The target is a bacterial protein containing a DUF86 domain. Its binding site is mostly helical, a largely nonpolar surface bordered by loops and charged side chains.

Target sequence: MNKNILLYLNDILESIALVEQYVSGVKEEDFSRDKEKQDSVIRRLMIIGEAATRVPKEIRALSPDTQWRAIIGFRNVVIHEYAGVSMGRVWEIVEQELPPLKSQLTTLLSAVSSMAEGKGKSASGT

Starting design, a 65-residue minibinder with three helices: QKFLTAKQLAAAMLAAVLSVSNASDAEEVIANLRKLYKKKKDKVSKKQFKKVMKAAKKLIKKNQQ

Backbone model:
Amino acid sequence: MNKNILLYLNDILESIALVEQYVSGVKEEDFSRDKEKQDSVIRRLMIIGEAATRVPKEIRALSPDTQWRAIIGFRNVVIHEYAGVSMGRVWEIVEQELPPLKSQLTTLLSAVSSMAEGKGKSASGT
Amino acid sequence: QKFLTAKQLAAAMLAAVLSVSNASDAEEVIANLRKLYKKKKDKVSKKQFKKVMKAAKKLIKKNQQ
């Protein structure tokens, strides 16, 4: 159980890195016409949302500055697409929501790893 | 990225202790949290640490059923 939180945080960060790779150099107009990229990005958003549900809610409640509810909601982006949802919303998530999430979770993962190792001298690294 | 809010640090403390402790062993989890709090008390308020302890106890209880 305890080992699993590091795995879930890594899954989220790996999925963000893949989204960044998929859209590297891609403009919104190009994304809106590219079904393969759309499907790939949406799949990663669903994975991010599911991984976020696996972080214990007691831990999520301790760090409310991370938008856990919105992130978990990424699971639902496929339903909106099938019902005619605009790829503009998917693009907005990629452009506006993933970068701060990446920053917050990179920092969180680093802190968790450092304190868990005992070797990393947790607070002194700041 | 090196700058954590007090709330993020509190979440990281609980997550870190749970990653190295037997989560069903309440004494181990609580002792490890107290040790870590001593190192972080300039960055985590007593009030925030009480929230960490409450969260830890709730998770331990879930794992013991």
């Amino acid at each position: 159980m305890n080992k699993n939180i590091l795995l879930y945080l890594n899954d989220i960060l790996e999925s963000i890195a893949l989204v960044e790779q998929y859209v590297s150099g891609v403009k919104e107009e190009d994304f809106s016409r590219d079904k393969e990229k759309q499907d790939s990005v949406i799949r990663r958003l669903m994975i991010i949302g599911e991984a976020a549900t696996r972080v214990p809610k007691e831990i999520r409640a301790l760090s409310p500055d991370t938008q856990w509810r919105a992130i978990i909601g990424f699971r639902n982006v496929v339903i909106h697409e099938y019902a005619g949802v605009s790829m503009g919303r998917v693009w907005e998530i990629v452009e506006q929501e993933l970068p701060p999430l990446k920053s917050q979770l990179t920092t969180l993962l680093s802190a968790v790893s450092s304190m868990a190792e005992g070797k990393g001298k947790s607070a002194s690294g700041t | 990225q090196k700058f954590l809010t007090a709330k993020q640090l509190a979440a990281a403390m609980l997550a870190a202790v749970l990653s190295v402790s037997n989560a069903s062993d309440a004494e181990e989890v609580i002792a490890n949290l107290r040790k870590l709090y001593k190192k972080k008390k300039d960055k985590v308020s007593k009030k925030q640490f009480k929230k960490v302890m409450k969260a830890a106890k709730k998770l331990i209880k879930k794992n013991q059923q």

All complexes here are computer models, and every binding outcome is a prediction drawn from them, not a measurement. Each variant is built on the current lead, the best design so far. Changed residues always belong to the binder, and the residues they contact to the target.

## Variant 1: position 59

Asparagine goes in place of Leu59, which packs from helix 3 against target Pro56 and Glu58. Compared with the starting design, this is predicted to reduce affinity sharply. No reliable binding arrangement emerges, probably because a polar amide is a poor substitute for leucine's nonpolar surface.

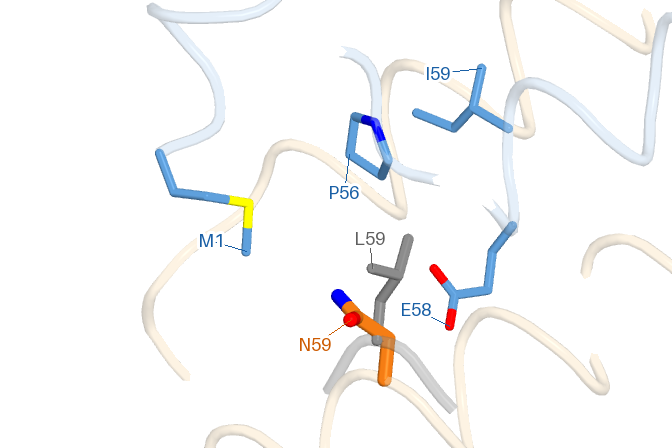
Asparagine in place of Leu59, overlaid on the earlier pose near target Pro56, Glu58 and Ile59, with the old side chain gray, the new orange and the target blue. These views use one predicted model apiece and draw its polar contacts as dashes; the text counts only contacts that most of the models share.

## Variant 2: positions 9, 15 and 16

Helix 1 takes methionine in place of Leu9, isoleucine in place of Ala15 and threonine in place of Ala16. Leu9 touches target Met115; Ala15 touches Ile5 and Val112; Ala16 touches Val112, Met115 and Ala116. The changes shift predicted binding favorably, and all are carried forward.

Met9 keeps its partner and Thr16 loses Val112, while Ile15 additionally reaches target Leu6, Ile59 and Leu108. Binder Leu59 gains target Ile59, and binder Val20 loses Ala116. Better filling of a hydrophobic pocket is plausible, though this variant cannot apportion credit.

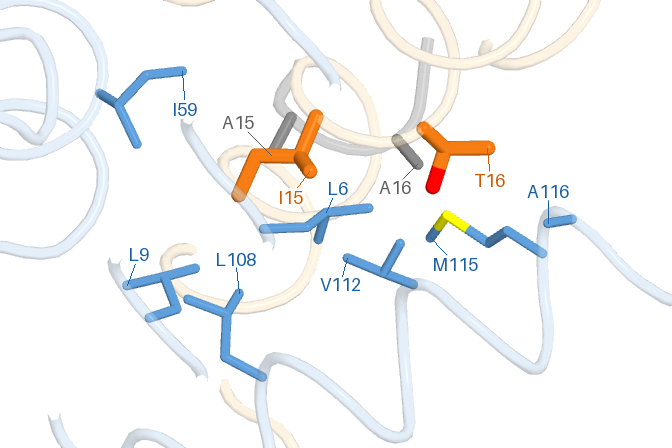
Isoleucine in place of Ala15 and threonine in place of Ala16, with target Leu6, Ile59, Leu108, Val112 and Met115.

## Variant 3: positions 7 and 62

Leucine goes in place of Lys7, which rests on target Pro64, and histidine in place of Lys62, which forms a salt bridge with Glu58. Predicted affinity is far lower than the current lead's, and the complex cannot be modelled confidently. Mostly neutral histidine would weaken the charge pairing, but either change could be responsible.

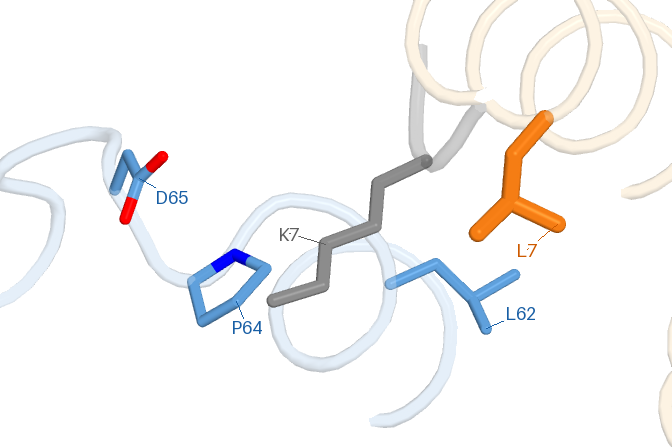
Leucine in place of Lys7, near target Leu62, Pro64 and Asp65.

## Variant 4: positions 11, 14 and 16

Helix 1 takes glutamate in place of Ala11, lysine in place of Leu14 and isoleucine in place of Thr16. The old residues touch target Leu62, Ile59 with Leu62, and Met115 with Ala116, respectively. The combination is predicted to reduce affinity greatly. No dependable pose remains, perhaps because charges are costly to bury against nonpolar side chains.

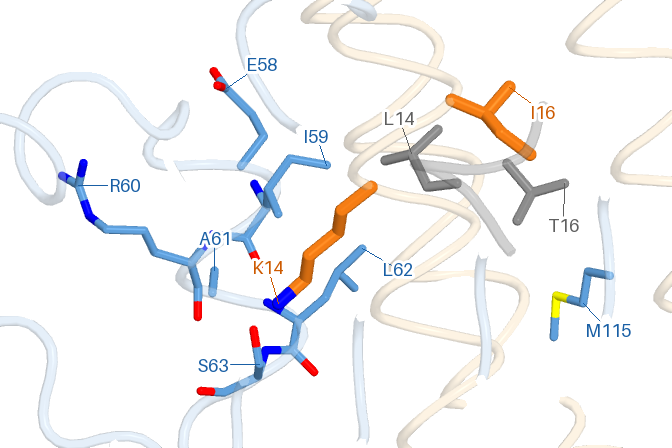
Isoleucine in place of Thr16 and lysine in place of Leu14, overlaid on the earlier pose with target Ile59, Leu62 and Met115.

## Variant 5: position 23

Tryptophan goes in place of Ala23, a loop residue with no consistent target contact. This leaves predicted binding about where it was, and the lead stands. The ring does reach target Met1 and Ile5, but packing from a possibly mobile loop may be worth little.

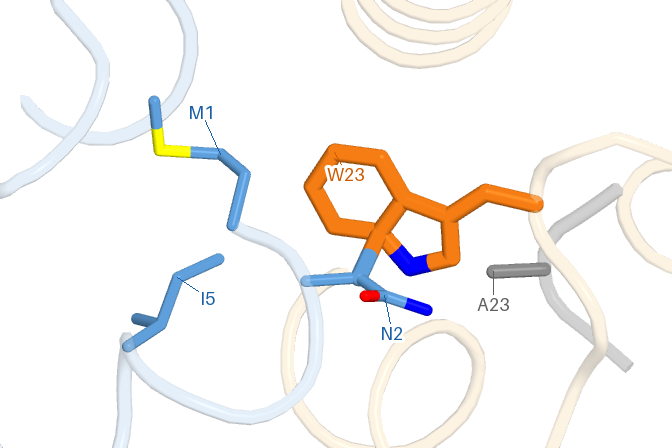
Tryptophan in place of Ala23, with target Met1, Asn2 and Ile5.

## Variant 6: positions 20 and 51

Phenylalanine goes in place of Val20 in helix 1, and tyrosine in place of Lys51 in helix 3. The originals only graze target Lys119 and Leu62, respectively. Predicted affinity is lower than the current lead's.

Phe20 still only grazes Lys119, and Tyr51 finds no steady partner. Binder Ala12 gains target Val112 while binder Leu59 loses target Ile59, so the rings may disturb the fit indirectly.

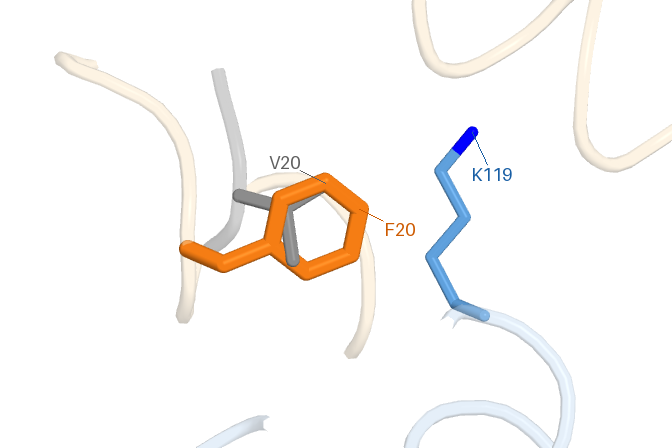
Phenylalanine in place of Val20, beside target Lys119.

## Variant 7: positions 14 and 59

Isoleucine goes in place of both Leu14, which packs on target Ile59 and Leu62, and Leu59, which packs on target Pro56, Glu58 and Ile59. The pair is predicted to preserve affinity and is not retained. Position 59 keeps its partners, although binder Ile14 and Ala11 lose target Leu62. Conserving size and hydrophobicity appears sufficient.

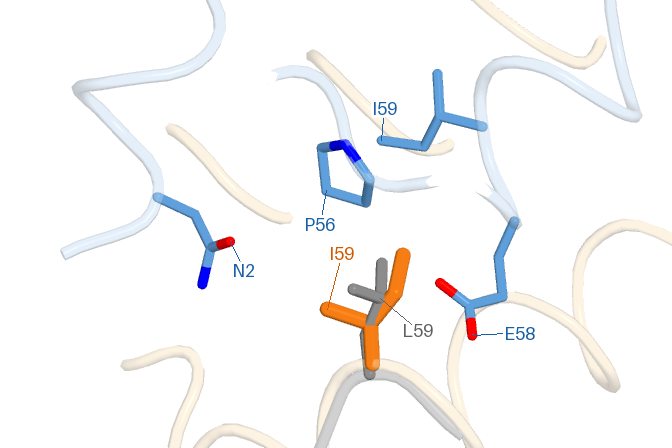
Isoleucine in place of Leu59, with target Pro56, Glu58 and Ile59.

## Variant 8: position 11

Valine goes in place of Ala11, which touches target Leu62. Predicted binding stays about level, so the lead is unchanged. Val11 packs on Leu62, Ser63 and Leu108, but binder Ala12 loses Ala111, and binder Leu14 loses target Ile59 and Leu62. The gains and losses may cancel.

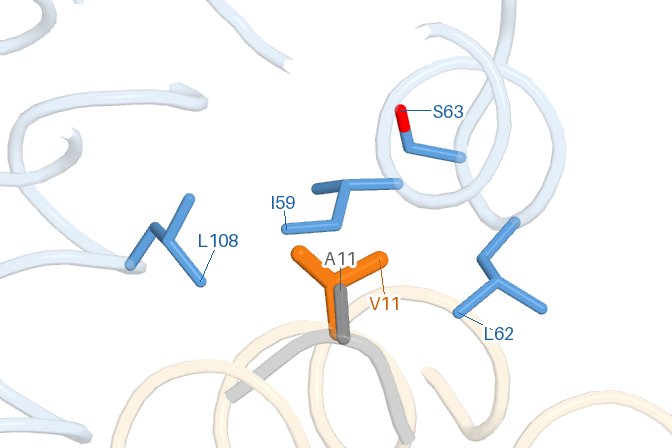
Valine in place of Ala11, among target Ile59, Leu62, Ser63 and Leu108.

## Variant 9: position 63

Tyrosine goes in place of Asn63, which meets target Met1 from the end of helix 3. Predicted affinity is higher, and this becomes the current lead. The partner is still Met1. An aromatic ring may suit methionine better than an amide does, but the contacts alone do not explain the gain.

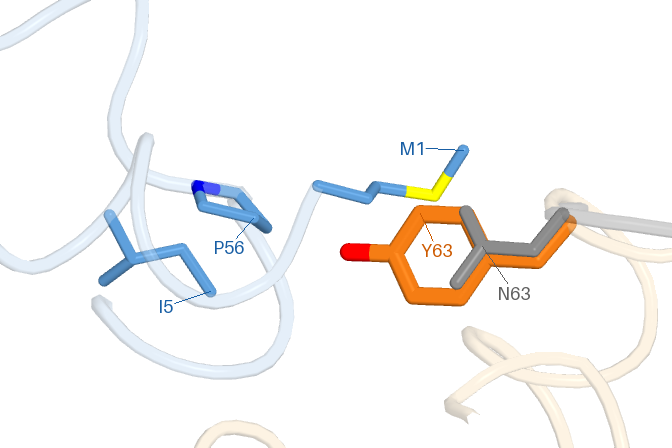
Tyrosine in place of Asn63, with target Met1, Ile5 and Pro56.

## Variant 10: positions 7 and 40

Glycine goes in place of Lys7, which lies against target Pro64, and tyrosine in place of Lys40, which reaches Met115 from helix 2. Together they are predicted to enhance affinity, and both are kept.

Tyr40 packs on Met115, while Gly7 only brushes target Leu62 and Ser63. New hydrogen bonds join binder Thr5 to target Asp65, and binder Gln8 to the backbone of target Gln104. Removing the Lys7 side chain may let this end settle closer, though neither change is isolated.

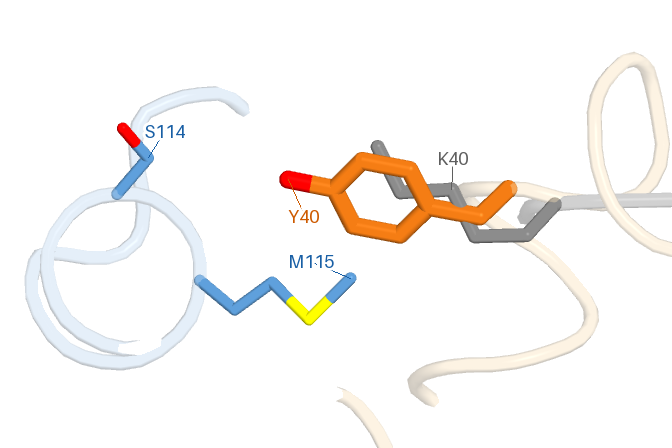
Tyrosine in place of Lys40, beside target Ser114 and Met115.

## Variant 11: positions 18 and 59

Alanine goes in place of Leu18, whose backbone hydrogen-bonds to target Asn2, and phenylalanine in place of Leu59, which packs on target Pro56, Glu58 and Ile59. Predicted binding shifts very unfavorably, with no convincing pose. The ring may be too bulky, or trimming Leu18 may remove support for helix 1.

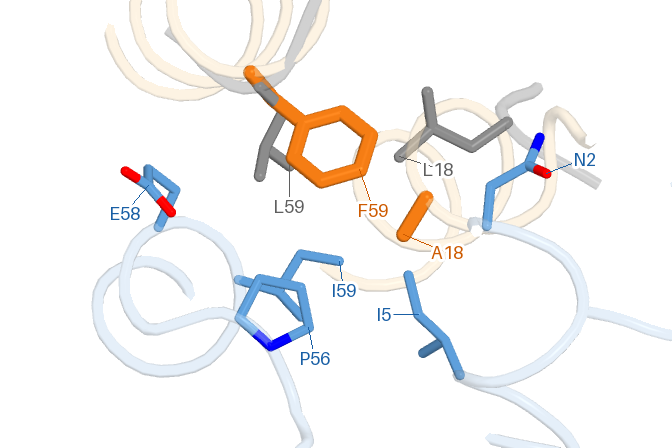
Phenylalanine in place of Leu59 and alanine in place of Leu18, overlaid on the earlier pose with target Asn2, Pro56, Glu58 and Ile59.

## Variant 12: positions 4, 21 and 59

Alanine goes in place of Leu4, histidine in place of Ser21 and alanine in place of Leu59. In the loops, Leu4 packs on target Thr107 and Ala111, and Ser21 skims Asn2; Leu59 covers target Pro56, Glu58 and Ile59. Predicted affinity is far lower, and the binder's placement becomes uncertain. Shortening both leucines probably sacrifices useful packing, though histidine may contribute.

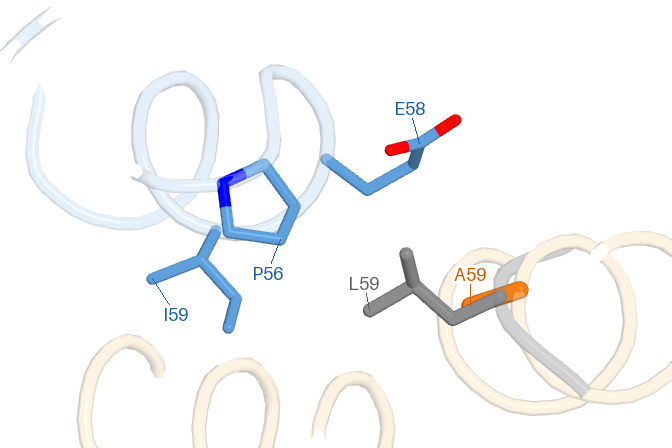
Alanine in place of Leu59, overlaid on the earlier pose with target Pro56, Glu58 and Ile59.

## Variant 13: position 11

Serine goes in place of Ala11, now in light contact with target Ile59, Leu62, Ser63 and Leu108. This is predicted to reduce affinity sharply, even though Ser11 hydrogen-bonds to the backbone of target Ile59. Since valine was tolerated, polarity is a likelier problem than size: the bond may not repay stripping water from a hydroxyl.

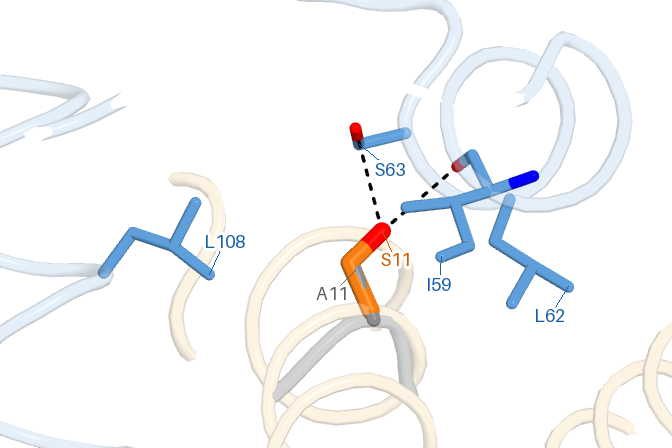
Serine in place of Ala11, among target Ile59, Leu62, Ser63 and Leu108.

## Variant 14: position 39

Glutamine goes in place of Lys39, which glances off target Gly118 and Lys119 from helix 2. Predicted binding hardly moves, and the lead stays. Gln39 has no lasting contact, suggesting that this peripheral position contributes little.

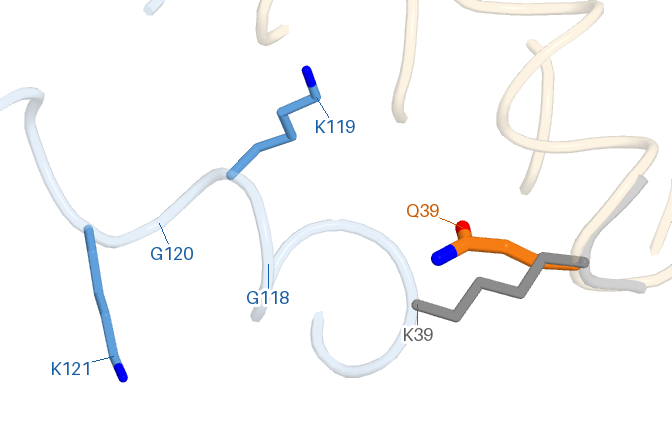
Glutamine in place of Lys39, near target Gly118 and Lys119.

## Variant 15: positions 2, 35 and 58

Arginine goes in place of Lys2, Lys35 and Lys58. Lys2 brushes target Thr107, Lys35 has no regular partner, and Lys58 packs on Glu58. Predicted affinity is similar, and none is adopted. Of the arginines, only Arg58 holds a contact, again with Glu58; binder Ala10 replaces Val52 against target Leu62. Keeping the charge probably makes these swaps mild.

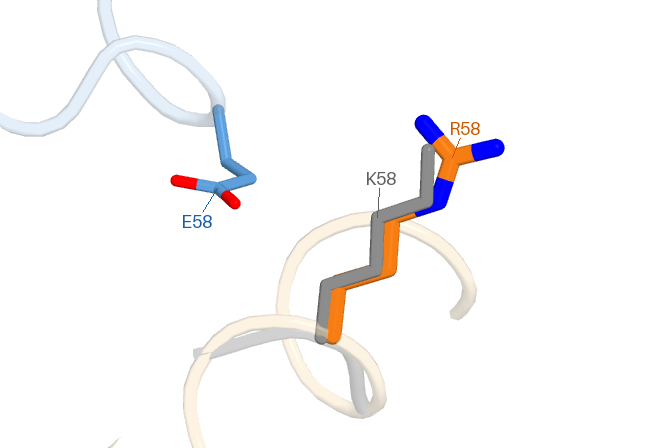
Arginine in place of Lys58, beside target Glu58.

## Variant 16: position 15

Alanine goes in place of Ile15, which sits among target Ile5, Leu6, Ile59, Leu108 and Val112. This reversion is predicted to reduce affinity. Ala15 merely grazes Val112, although binder Ala10 picks up target Leu62. As a lone change, it supports the inference that filling this pocket contributed to the gain in variant 2.

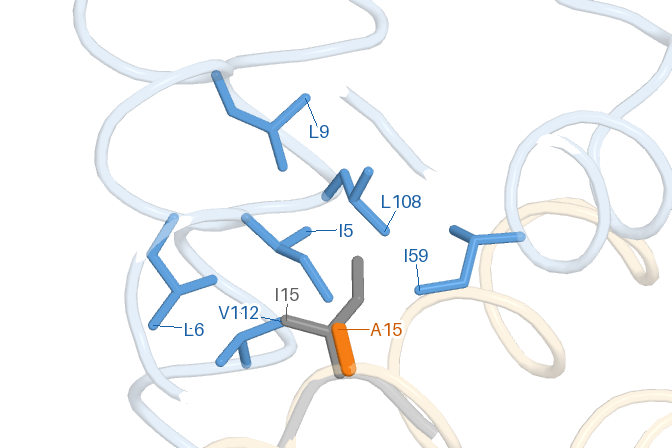
Alanine in place of Ile15, with target Ile5, Leu6, Ile59, Leu108 and Val112.

## Variant 17: position 55

Isoleucine goes in place of Ala55, which packs from helix 3 on target Glu58 and Leu62. Predicted binding shifts unfavorably.

Ile55 keeps those partners, binder Ala11 gains Leu62, and binder Lys58 forms a salt bridge with Glu58. However, binder Gln8 loses its hydrogen bond, Leu14 loses target Leu62, and Leu59 loses target Glu58. The extra bulk seems to displace its neighbors.

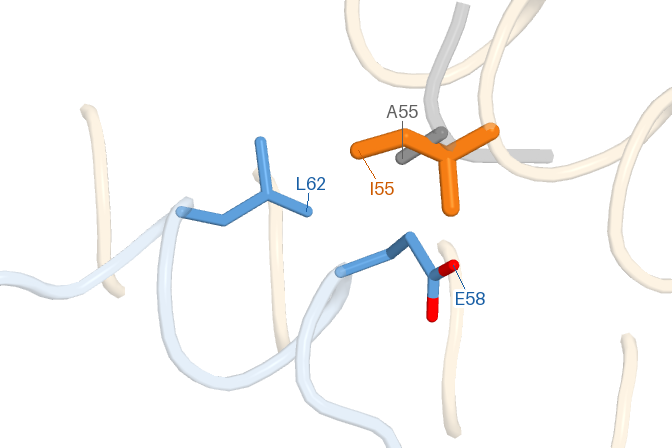
Isoleucine in place of Ala55, with target Glu58 and Leu62.

## Variant 18: position 40

Histidine goes in place of Tyr40, which packs on target Met115. Predicted affinity is similar, and tyrosine stays. His40 makes only slight contact with Met115, suggesting that close packing from this position is dispensable.

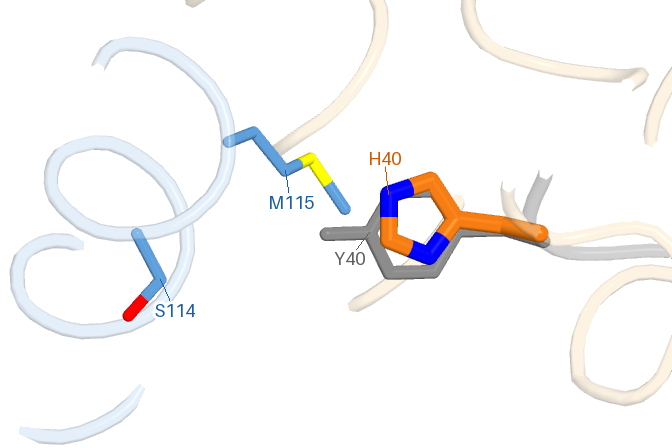
Histidine in place of Tyr40, beside target Ser114 and Met115.

## Variant 19: positions 5, 36 and 59

Isoleucine goes in place of Thr5, aspartate in place of Leu36 and isoleucine in place of Leu59. Thr5 hydrogen-bonds to target Asp65, Leu36 packs on Met115, and Leu59 meets target Pro56, Glu58 and Ile59. The set is predicted to reduce affinity greatly, leaving no trustworthy pose. Isoleucine at 59 was tolerated in variant 7, so the lost hydroxyl or the new charge beside Met115 is more suspect.

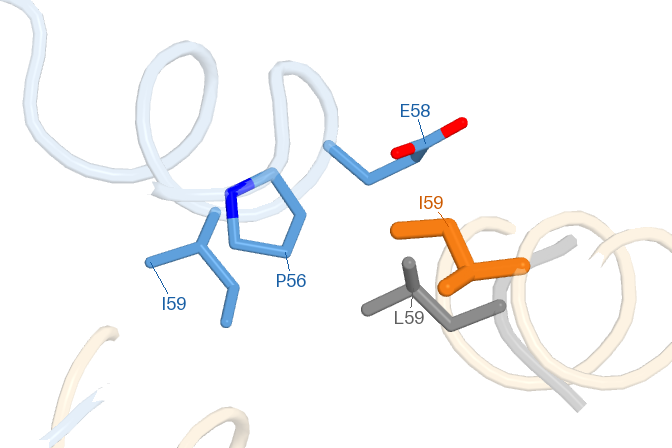
Isoleucine in place of Leu59, overlaid on the earlier pose with target Pro56, Glu58 and Ile59.

## What this target wants

The best design is variant 10, carrying Gly7, Met9, Ile15, Thr16, Tyr40 and Tyr63. Its interface is modelled confidently, and its predicted binding is far better than the starting design's.

Final sequence: QKFLTAGQMAAAMLITVLSVSNASDAEEVIANLRKLYKKYKDKVSKKQFKKVMKAAKKLIKKYQQ

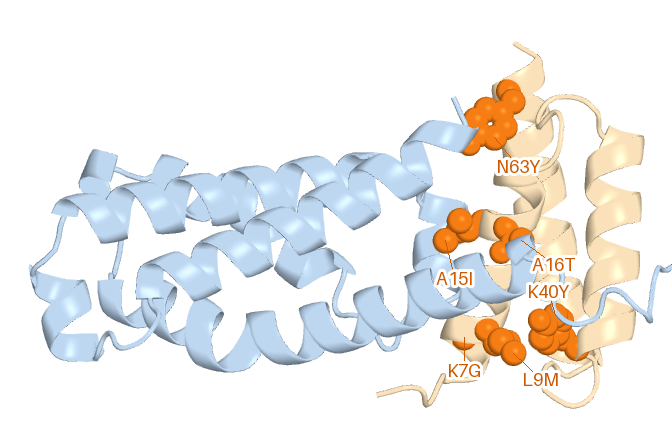
The final complex, with the target pale blue, the binder pale orange and side chains that differ from the start as orange spheres.

The predictions favor a closely fitted hydrophobic center. Binder position 15 wants a side chain like isoleucine to fill the pocket around target Ile5, Leu6, Ile59, Leu108 and Val112. Binder positions 14 and 59 suit leucine or isoleucine, position 11 a small nonpolar residue, and position 55 alanine. Binder Met9, Ala12, Met13, Thr16 and Leu36 surround target Met115 with mostly nonpolar surface.

At the edges, the favored design pairs binder Thr5 with target Asp65, Gln8 with the Gln104 backbone, and Lys62 with Glu58, though none is tested alone. Tyrosine is preferred to asparagine at binder position 63, although it has no steady contact in the final model.

The predictions argue against polar side chains at binder positions 11 and 59, shrinking position 15 and enlarging position 55. Less certainly, they discourage charges at 14 and 36 and aromatic bulk at 20, 51 and 59. An added contact is a poor guide unless the surrounding fit survives.